# Minibinder design against a Paenibacillaceae dienelactone hydrolase domain

A phenylalanine next to a proline in a surface loop is the landmark of this site on a dienelactone hydrolase domain-containing protein from Paenibacillaceae. Nearby, two helical stretches present a mix of hydrophobic and charged side chains. The structures and outcomes described here all come from computational predictions, evaluated at the interface, and none is a measurement.

Target sequence: MNNSSKALVIILHEIYGINDHINFFSDVIIKEGFDVLSPNLLQKESYSYDQEDKAYHYFMNEVGFDKSLDKVIQIINFNREKYDQIFIIGFSVGATIAWLSSEYGVDGIIGYYGSRIRNYIEIEPRCPTLLYFPRYEKSFNVLDLKRHLKSKKKTTVEIVEAEHGFMNPFYKTYNLEEYTKCIKYSIDFLRQIEEGTGIR

Starting 77-residue minibinder: SVEKLKELLKKHGFDPKFIARLIDFLKRMANSDSKISDDQLKRFLSGYFFSFMGEEGQKILEENPELFEAAKEVIKQ

The predicted pose of the binder on its target:
Amino acid sequence: MNNSSKALVIILHEIYGINDHINFFSDVIIKEGFDVLSPNLLQKESYSYDQEDKAYHYFMNEVGFDKSLDKVIQIINFNREKYDQIFIIGFSVGATIAWLSSEYGVDGIIGYYGSRIRNYIEIEPRCPTLLYFPRYEKSFNVLDLKRHLKSKKKTTVEIVEAEHGFMNPFYKTYNLEEYTKCIKYSIDFLRQIEEGTGIR
Amino acid sequence: SVEKLKELLKKHGFDPKFIARLIDFLKRMANSDSKISDDQLKRFLSGYFFSFMGEEGQKILEENPELFEAAKEVIKQ
Repeated sequence: MNNSSKALVIILHEIYGINDHINFFSDVIIKEGFDVLSPNLLQKESYSYDQEDKAYHYFMNEVGFDKSLDKVIQIINFNREKYDQIFIIGFSVGATIAWLSSEYGVDGIIGYYGSRIRNYIEIEPRCPTLLYFPRYEKSFNVLDLKRHLKSKKKTTVEIVEAEHGFMNPFYKTYNLEEYTKCIKYSIDFLRQIEEGTGIR
Repeated sequence: SVEKLKELLKKHGFDPKFIARLIDFLKRMANSDSKISDDQLKRFLSGYFFSFMGEEGQKILEENPELFEAAKEVIKQ
């Protein structure tokens, strides 16, 4: 008889760093019975939401997706033997990093509003992958992105009638209705992978 | 007012760590430059309770208005 599996969820923050949103979400995931790691990809104190331009430029110029991916791979490798399953959940830039990580021995990923995924279409996920995009994105056509992602194996793409940041109860675009639907499906998605009934 | 909220939350099965985190979030909201409206607070609490108890959590909040009132008192500090 299999022992109860032990699962780790790596939570990847937005451009702002680790803040009340990430702590809130971590608590939710811990309540569901997962161990959680939330690496500080900025390696400094978080930015407030009124510092968006500063946070964005710091992430793009000093952090970058390549270094972030390297750090996530390092975390995966360090934890591989301690956990039967490793999942990644990311928000915004963190969702793009989760997408990039889907080729590196993780058991599932969930990405919320990873707009920069459009720059990494060549990625072929090797695990069940759930991506949420808000319909009201200003910088690109979300329907075009969904069309390009439709052919990816193991990948589910959902367009949500909301704005960027709809999962964040501390942000101006928070959408309670969409949050409750998405968090429920997200937890169910992870459960199905744990039970070996993952999404194809 | 903080102790009153803690007691009410314990009554409904929330553990001490979760309670402490919620109170911390509420205190940060109280110290924000922008004051949170009653509707915004209600939506935050509804989502928070849902996240930990599903629809039963939202029902607890709806059926026990003293929880919302206690949370409002924490924010007014």

The target's loop carries Pro169, Phe170 and Tyr174. One helical stretch carries Asp20, Asn23, Phe24, Asp27, Val28 and Lys31, and the other carries Leu176, Tyr179, Thr180, Ile183 and Lys184. The binder meets them with its second and third helices. Each candidate adds one binder mutation to the baseline, meaning the best design so far, and is compared with it.

## 1. F25I

F25I is predicted to weaken binding to the target. Phe25, in the binder's second helix, lies against the target's Asp20, Asn23, Phe24 and Phe170. Isoleucine keeps only Phe170, and the backbone of binder Phe52 also loses its hydrogen bond to target Lys31. A short, branched side chain probably cannot span the gap between helix and loop as a flat ring does. The baseline stays.

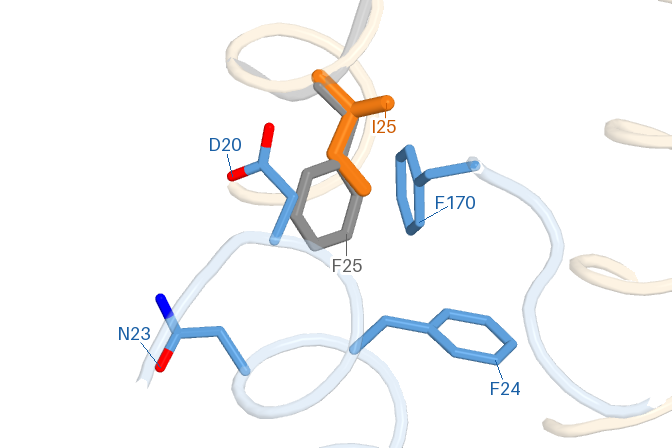
F25I near target Asp20, Asn23, Phe24 and Phe170, with the old side chain in gray, the new one in orange and target residues in blue. These views use one predicted model apiece and draw its polar contacts as dashes; a bond that most other predictions lack is treated as absent in the text.

## 2. F25L

By the model's reckoning, the F25L variant is a much weaker binder than the baseline. It cannot be placed reliably on the target, so there are no new contacts to interpret. Leucine is hydrophobic like phenylalanine, which suggests that this property alone is not enough beside the target's Phe24 and Phe170. Phe25 stays.

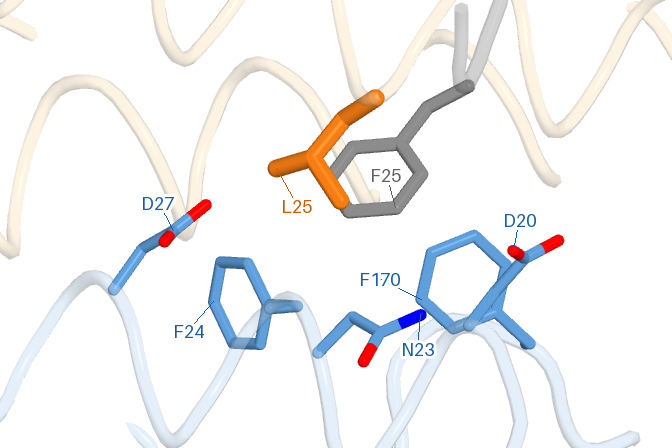
F25L with target Asp20, Asn23, Phe24, Asp27 and Phe170.

## 3. F25M

On this prediction, F25M would make binding weaker. Methionine reaches both of the target's rings, Phe24 and Phe170, but gives up Asp20 and Asn23. Its flexible chain seems to offer the necessary length without the broad, rigid face of phenylalanine. The mutation is dropped.

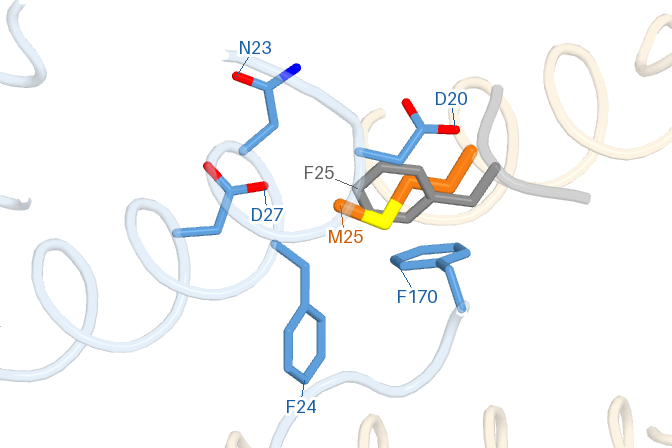
F25M beside target Asp20, Asn23, Phe24, Asp27 and Phe170.

## 4. G47I

Predicted affinity for the G47I variant goes down sharply. Gly47, in the binder's third helix, only grazes the target's Tyr174, Leu176 and Tyr179, and with isoleucine no dependable complex emerges. What looks like room for more packing may be a place where the helix approaches too closely to fit a bulky side chain. Gly47 stays.

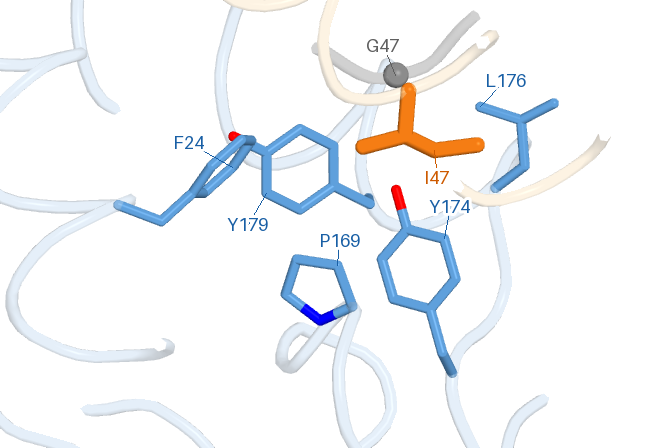
G47I among target Phe24, Pro169, Tyr174, Leu176 and Tyr179.

## 5. R43K

The R43K variant's modelled grip on the target is tighter than before. Arg43, in the binder's third helix, rests on target Leu176, whereas lysine rests on both Leu176 and Tyr174. The charge is unchanged, so the slimmer side chain may simply settle better against these residues. The gain comes despite the loss of the hydrogen bond between the binder's Phe52 backbone and target Lys31. This candidate becomes the baseline.

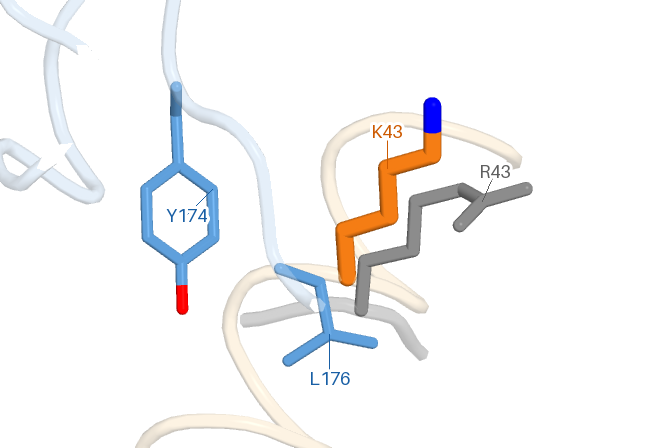
R43K against target Tyr174 and Leu176.

## 6. E55D

E55D leaves predicted binding to the target about the same. Position 55 is in the binder's fourth helix, and neither glutamate nor the shorter aspartate makes a lasting contact with the target in this comparison. Keeping the charge while trimming a side chain outside the interface would be expected to do little. The baseline keeps Glu55.

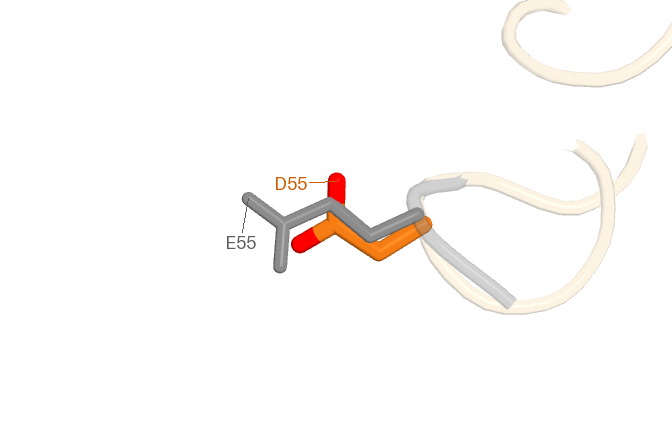
E55D, with no target residue near enough to draw.

## 7. Y48Q

The model rates the Y48Q variant a far weaker binder than the baseline. Tyr48, in the binder's third helix, presses against target Phe24, and the glutamine variant has no trustworthy bound arrangement. A flexible polar amide is probably a poor substitute for a ring against this hydrophobic residue. Tyr48 stays.

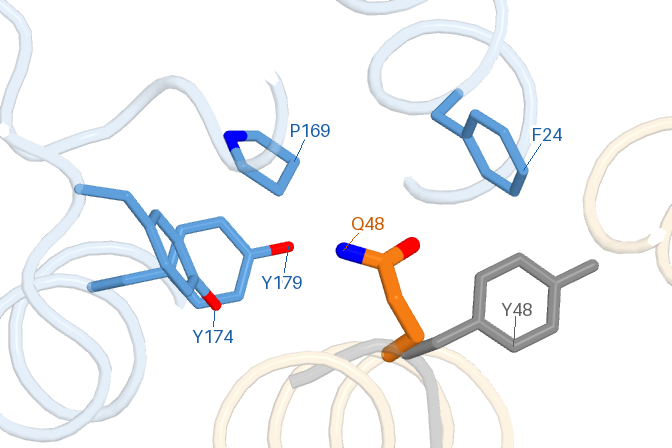
Y48Q near target Phe24, Pro169, Tyr174 and Tyr179.

## 8. S34E

According to the prediction, S34E would make binding stronger. Position 34 sits in a binder loop, where neither serine nor glutamate holds a steady contact with the target, so the contacts do not explain the gain. An effect on the loop's shape or the binder's overall charge is possible. S34E joins R43K in the baseline.

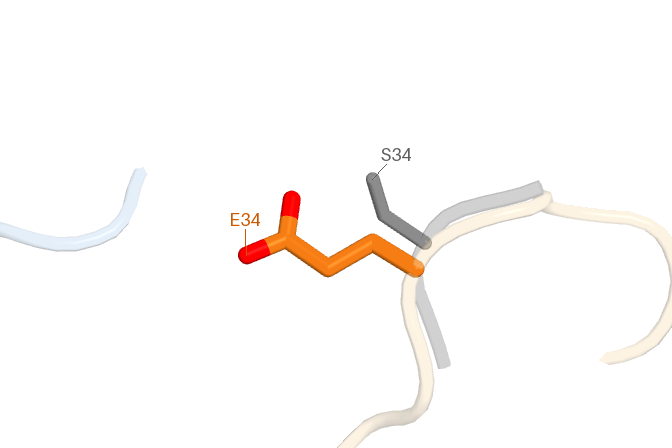
S34E, with no target residue within drawing range.

## 9. R28S

Computed affinity for the R28S variant goes down. Arg28, in the binder's second helix, lies along target Asp20 and forms a salt bridge with it. Serine hydrogen-bonds to the same aspartate, and binder Phe25 picks up a contact with target Asn23. These apparently do not make up for the lost charge pairing and packing. Arg28 stays.

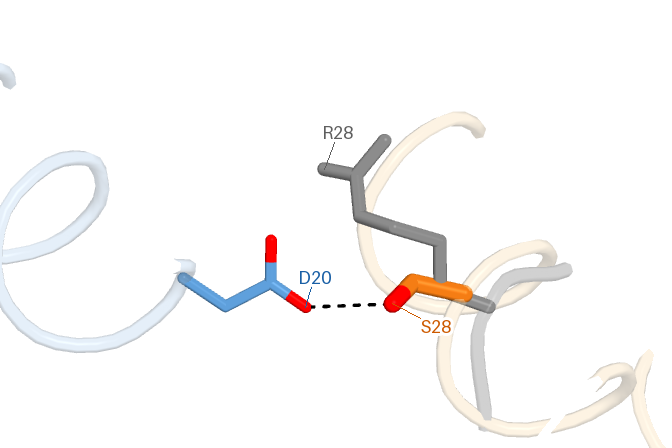
R28S facing target Asp20.

## 10. F52R

The F52R variant's predicted hold on the target is much looser than before. In the baseline, Phe52 of the binder's third helix nestles against the target's Phe24, Asp27, Val28 and Lys31. With arginine, the model finds no convincing placement. Although Asp27 could in principle pair with it, the charge would also sit beside hydrophobic residues and the positive Lys31, probably a poor setting. The mutation is dropped.

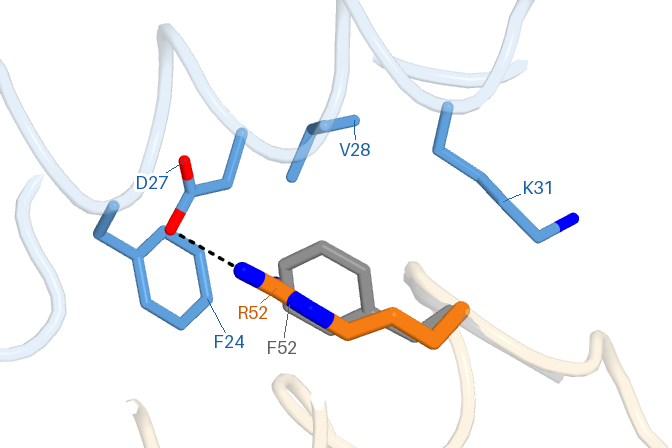
F52R with target Phe24, Asp27, Val28 and Lys31.

## 11. F52Y

F52Y greatly weakens modelled binding to the target. Tyrosine keeps the target's Asp27 and Lys31 but loses Phe24 and Val28, the hydrophobic part of the patch. Binder Lys43 also comes away from target Tyr174. The ring may have to shift to accommodate its hydroxyl, and together with F52R this suggests a spot that tolerates polar groups poorly. Phe52 stays.

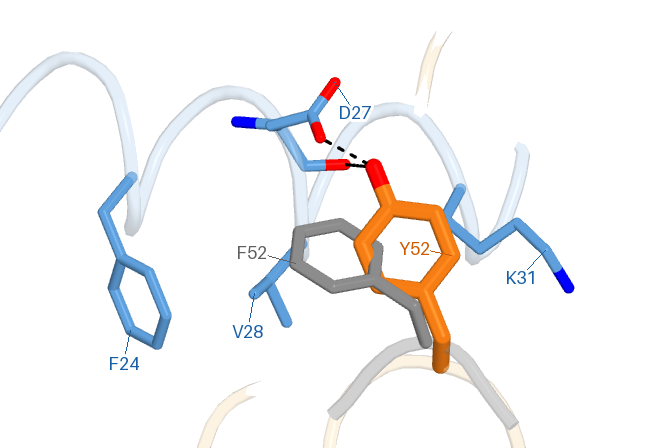
F52Y beside target Phe24, Asp27, Val28 and Lys31.

## 12. R21K

By the model's estimate, the R21K variant is a weaker binder than the baseline. Arginine and lysine at this position in the binder's second helix both pack against target Asp27 and form a salt bridge with it, so the contacts leave the drop unexplained. Arginine's broader charged group may engage the carboxylate better. The same swap helps at position 43, where the partners are not acidic. Arg21 stays.

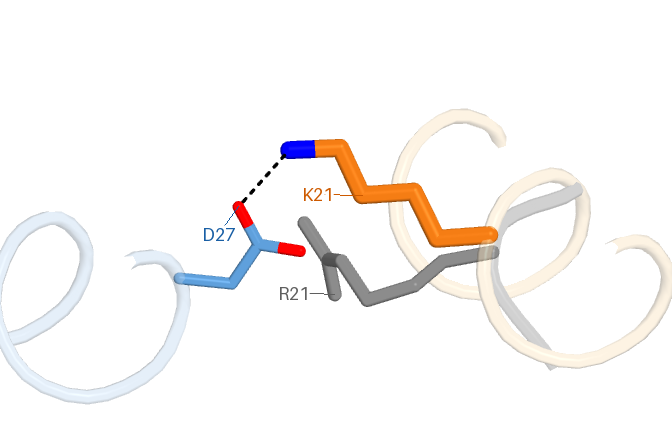
R21K facing target Asp27.

## 13. F44V

On this prediction, F44V would make binding much weaker. Phe44, in the binder's third helix, sits against the target's Pro169 and Phe170. Valine keeps both and also touches Phe24, but contacts elsewhere rearrange. Binder Phe25 and Arg28 leave target Asp20, and Arg28 moves its salt bridge to target Asp27. Binder Ser32 now hydrogen-bonds to Asp20, and binder Glu34 to that residue's backbone.

The binder seems to shift once the large ring is gone, and the new contacts do not rescue it. Phe44 stays.

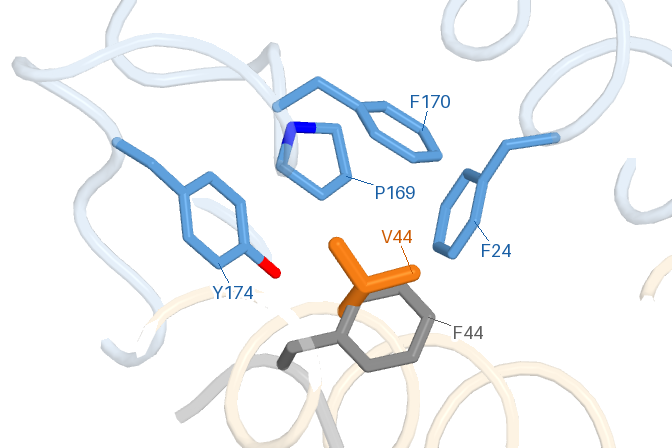
F44V near target Phe24, Pro169, Phe170 and Tyr174.

## 14. F25A

Predicted affinity for the F25A variant falls steeply. In the current baseline, binder Phe25 touches the target's Asp20, Phe24 and Phe170, while alanine reaches only Phe170. A methyl group probably leaves most of the space empty, in keeping with the losses for the other non-aromatic replacements. The baseline stays.

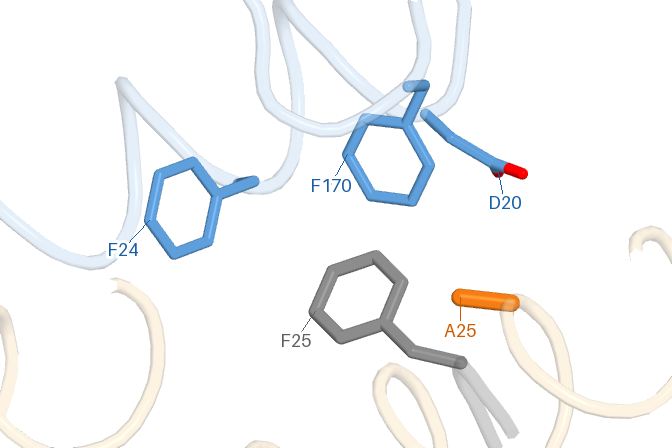
F25A with target Asp20, Phe24 and Phe170.

## 15. Q58L

The Q58L variant's computed grip on the target is far looser than before. Gln58, in the binder's fourth helix, just brushes target Thr180, and leucine makes no lasting contact. Meanwhile binder Phe18 comes to rest on the target's Asp27 and Lys31. That distant change hints at altered folding or docking, but the contacts do not account for so large a loss. Gln58 stays.

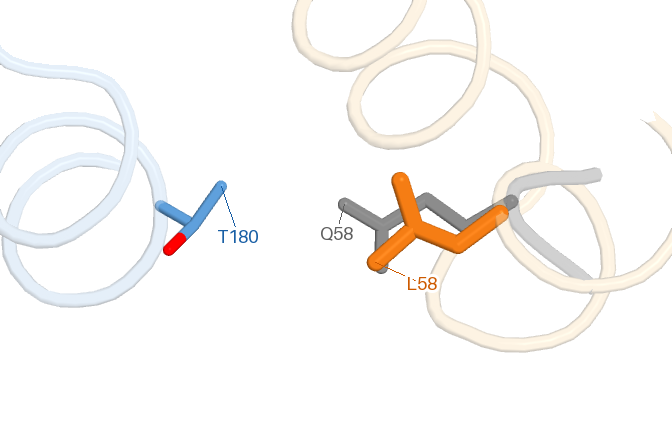
Q58L near target Thr180.

## 16. F44K

F44K is expected to weaken binding to the target severely. The binder's ring against target Pro169 and Phe170 gives way to a flexible, charged chain, and no reliable complex is found. Since hydrophobic valine also fares badly here, the position probably needs the size and shape of the ring as well as its nonpolar character. The mutation is dropped.

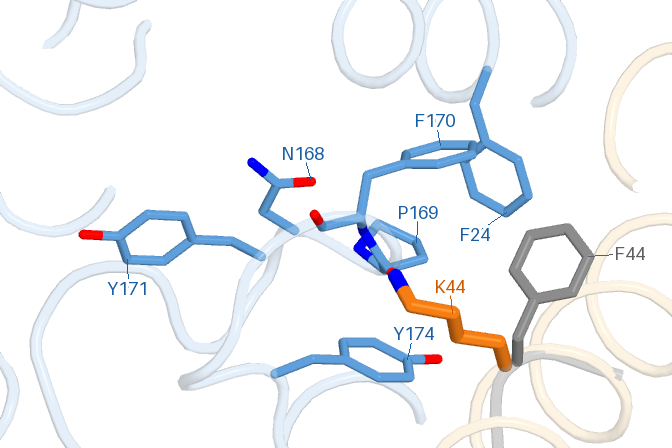
F44K laid onto the earlier design's pose, with target Phe24, Asn168, Pro169, Phe170, Tyr171 and Tyr174.

## 17. E55D

By the model's reckoning, the E55D variant is a weaker binder than the baseline, which now includes S34E. Here binder Glu55 makes glancing contact with target Lys184, and aspartate does not stay in touch with the target. Shortening the side chain may cost a weak charge attraction, though the contact is too marginal to be sure. A mutation that is neutral in candidate 6 can thus matter in another background. Glu55 stays.

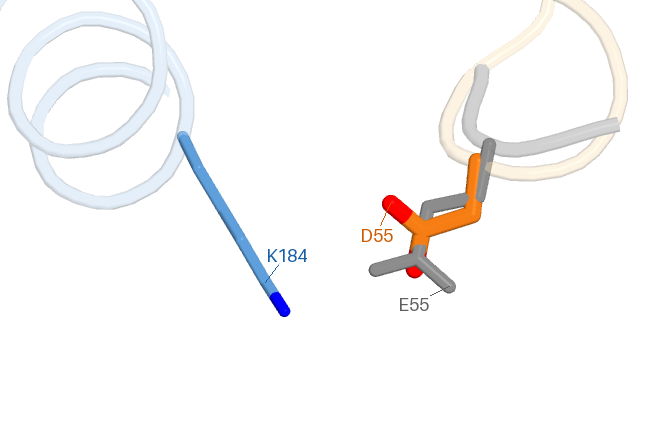
E55D near target Lys184.

## 18. F25Y

On this prediction, F25Y would make binding stronger. Tyrosine loses the contact with target Asp20 but keeps a ring against the target's Phe24 and Phe170. It adds hydrogen bonds to target Asp27 and to the backbone of Asn23 and Phe24. Unlike at position 52, the hydroxyl appears to find polar partners without pulling the ring off its hydrophobic neighbours.

These gains seem to outweigh two costs: binder Arg21 loses its salt bridge to target Asp27, and binder Glu34 comes close to the like-charged target Asp50. This candidate becomes the baseline.

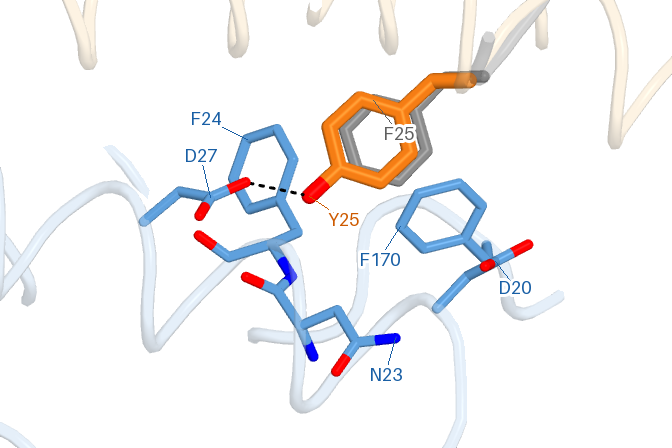
F25Y with target Asp20, Asn23, Phe24, Asp27 and Phe170.

## The final design

The best design carries R43K, S34E and F25Y. It is predicted to bind far better than the starting design, and its interface is modelled with confidence.

Final sequence: SVEKLKELLKKHGFDPKFIARLIDYLKRMANSDEKISDDQLKKFLSGYFFSFMGEEGQKILEENPELFEAAKEVIKQ

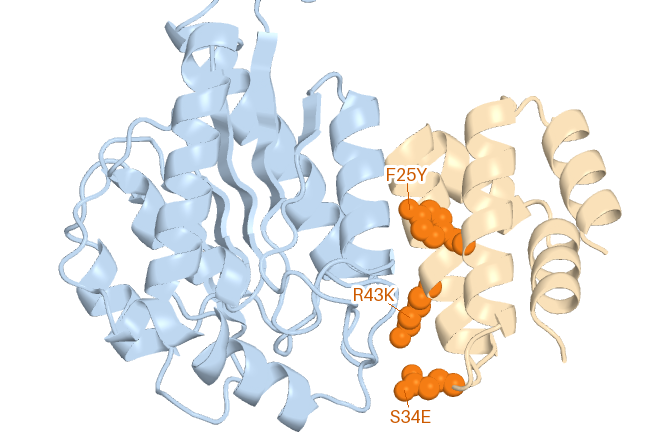
The final complex, with the target in pale blue, the binder in pale orange and the side chains changed by F25Y, S34E and R43K as orange spheres.

## What this target wants from a binder

The predictions favor a cluster of binder aromatics around the target's Phe24 and Phe170. Position 25 does best with tyrosine, which combines ring packing with hydrogen bonds. Phe44 covers the target's Pro169 and Phe170, Tyr48 meets its Phe24, and Phe52 supplies a nonpolar ring against its Phe24 and Val28.

Around this core, the predictions favor arginine at binder positions 28 and 21, facing target Asp20 and Asp27, although only Arg28 keeps its salt bridge in the final design. Lysine is preferred at 43, against target Tyr174 and Leu176, and glutamate at 34 for reasons the contacts do not reveal. Binder Met29, Ser46, Phe50 and Ser51 also touch the target, but no candidate tests them.

The computed results argue against non-aromatic replacements at binder positions 25, 44 and 48, added polarity at 52 and bulk at 47. Even at the edge of the interface, they favor keeping Glu55 over aspartate and Gln58 over leucine.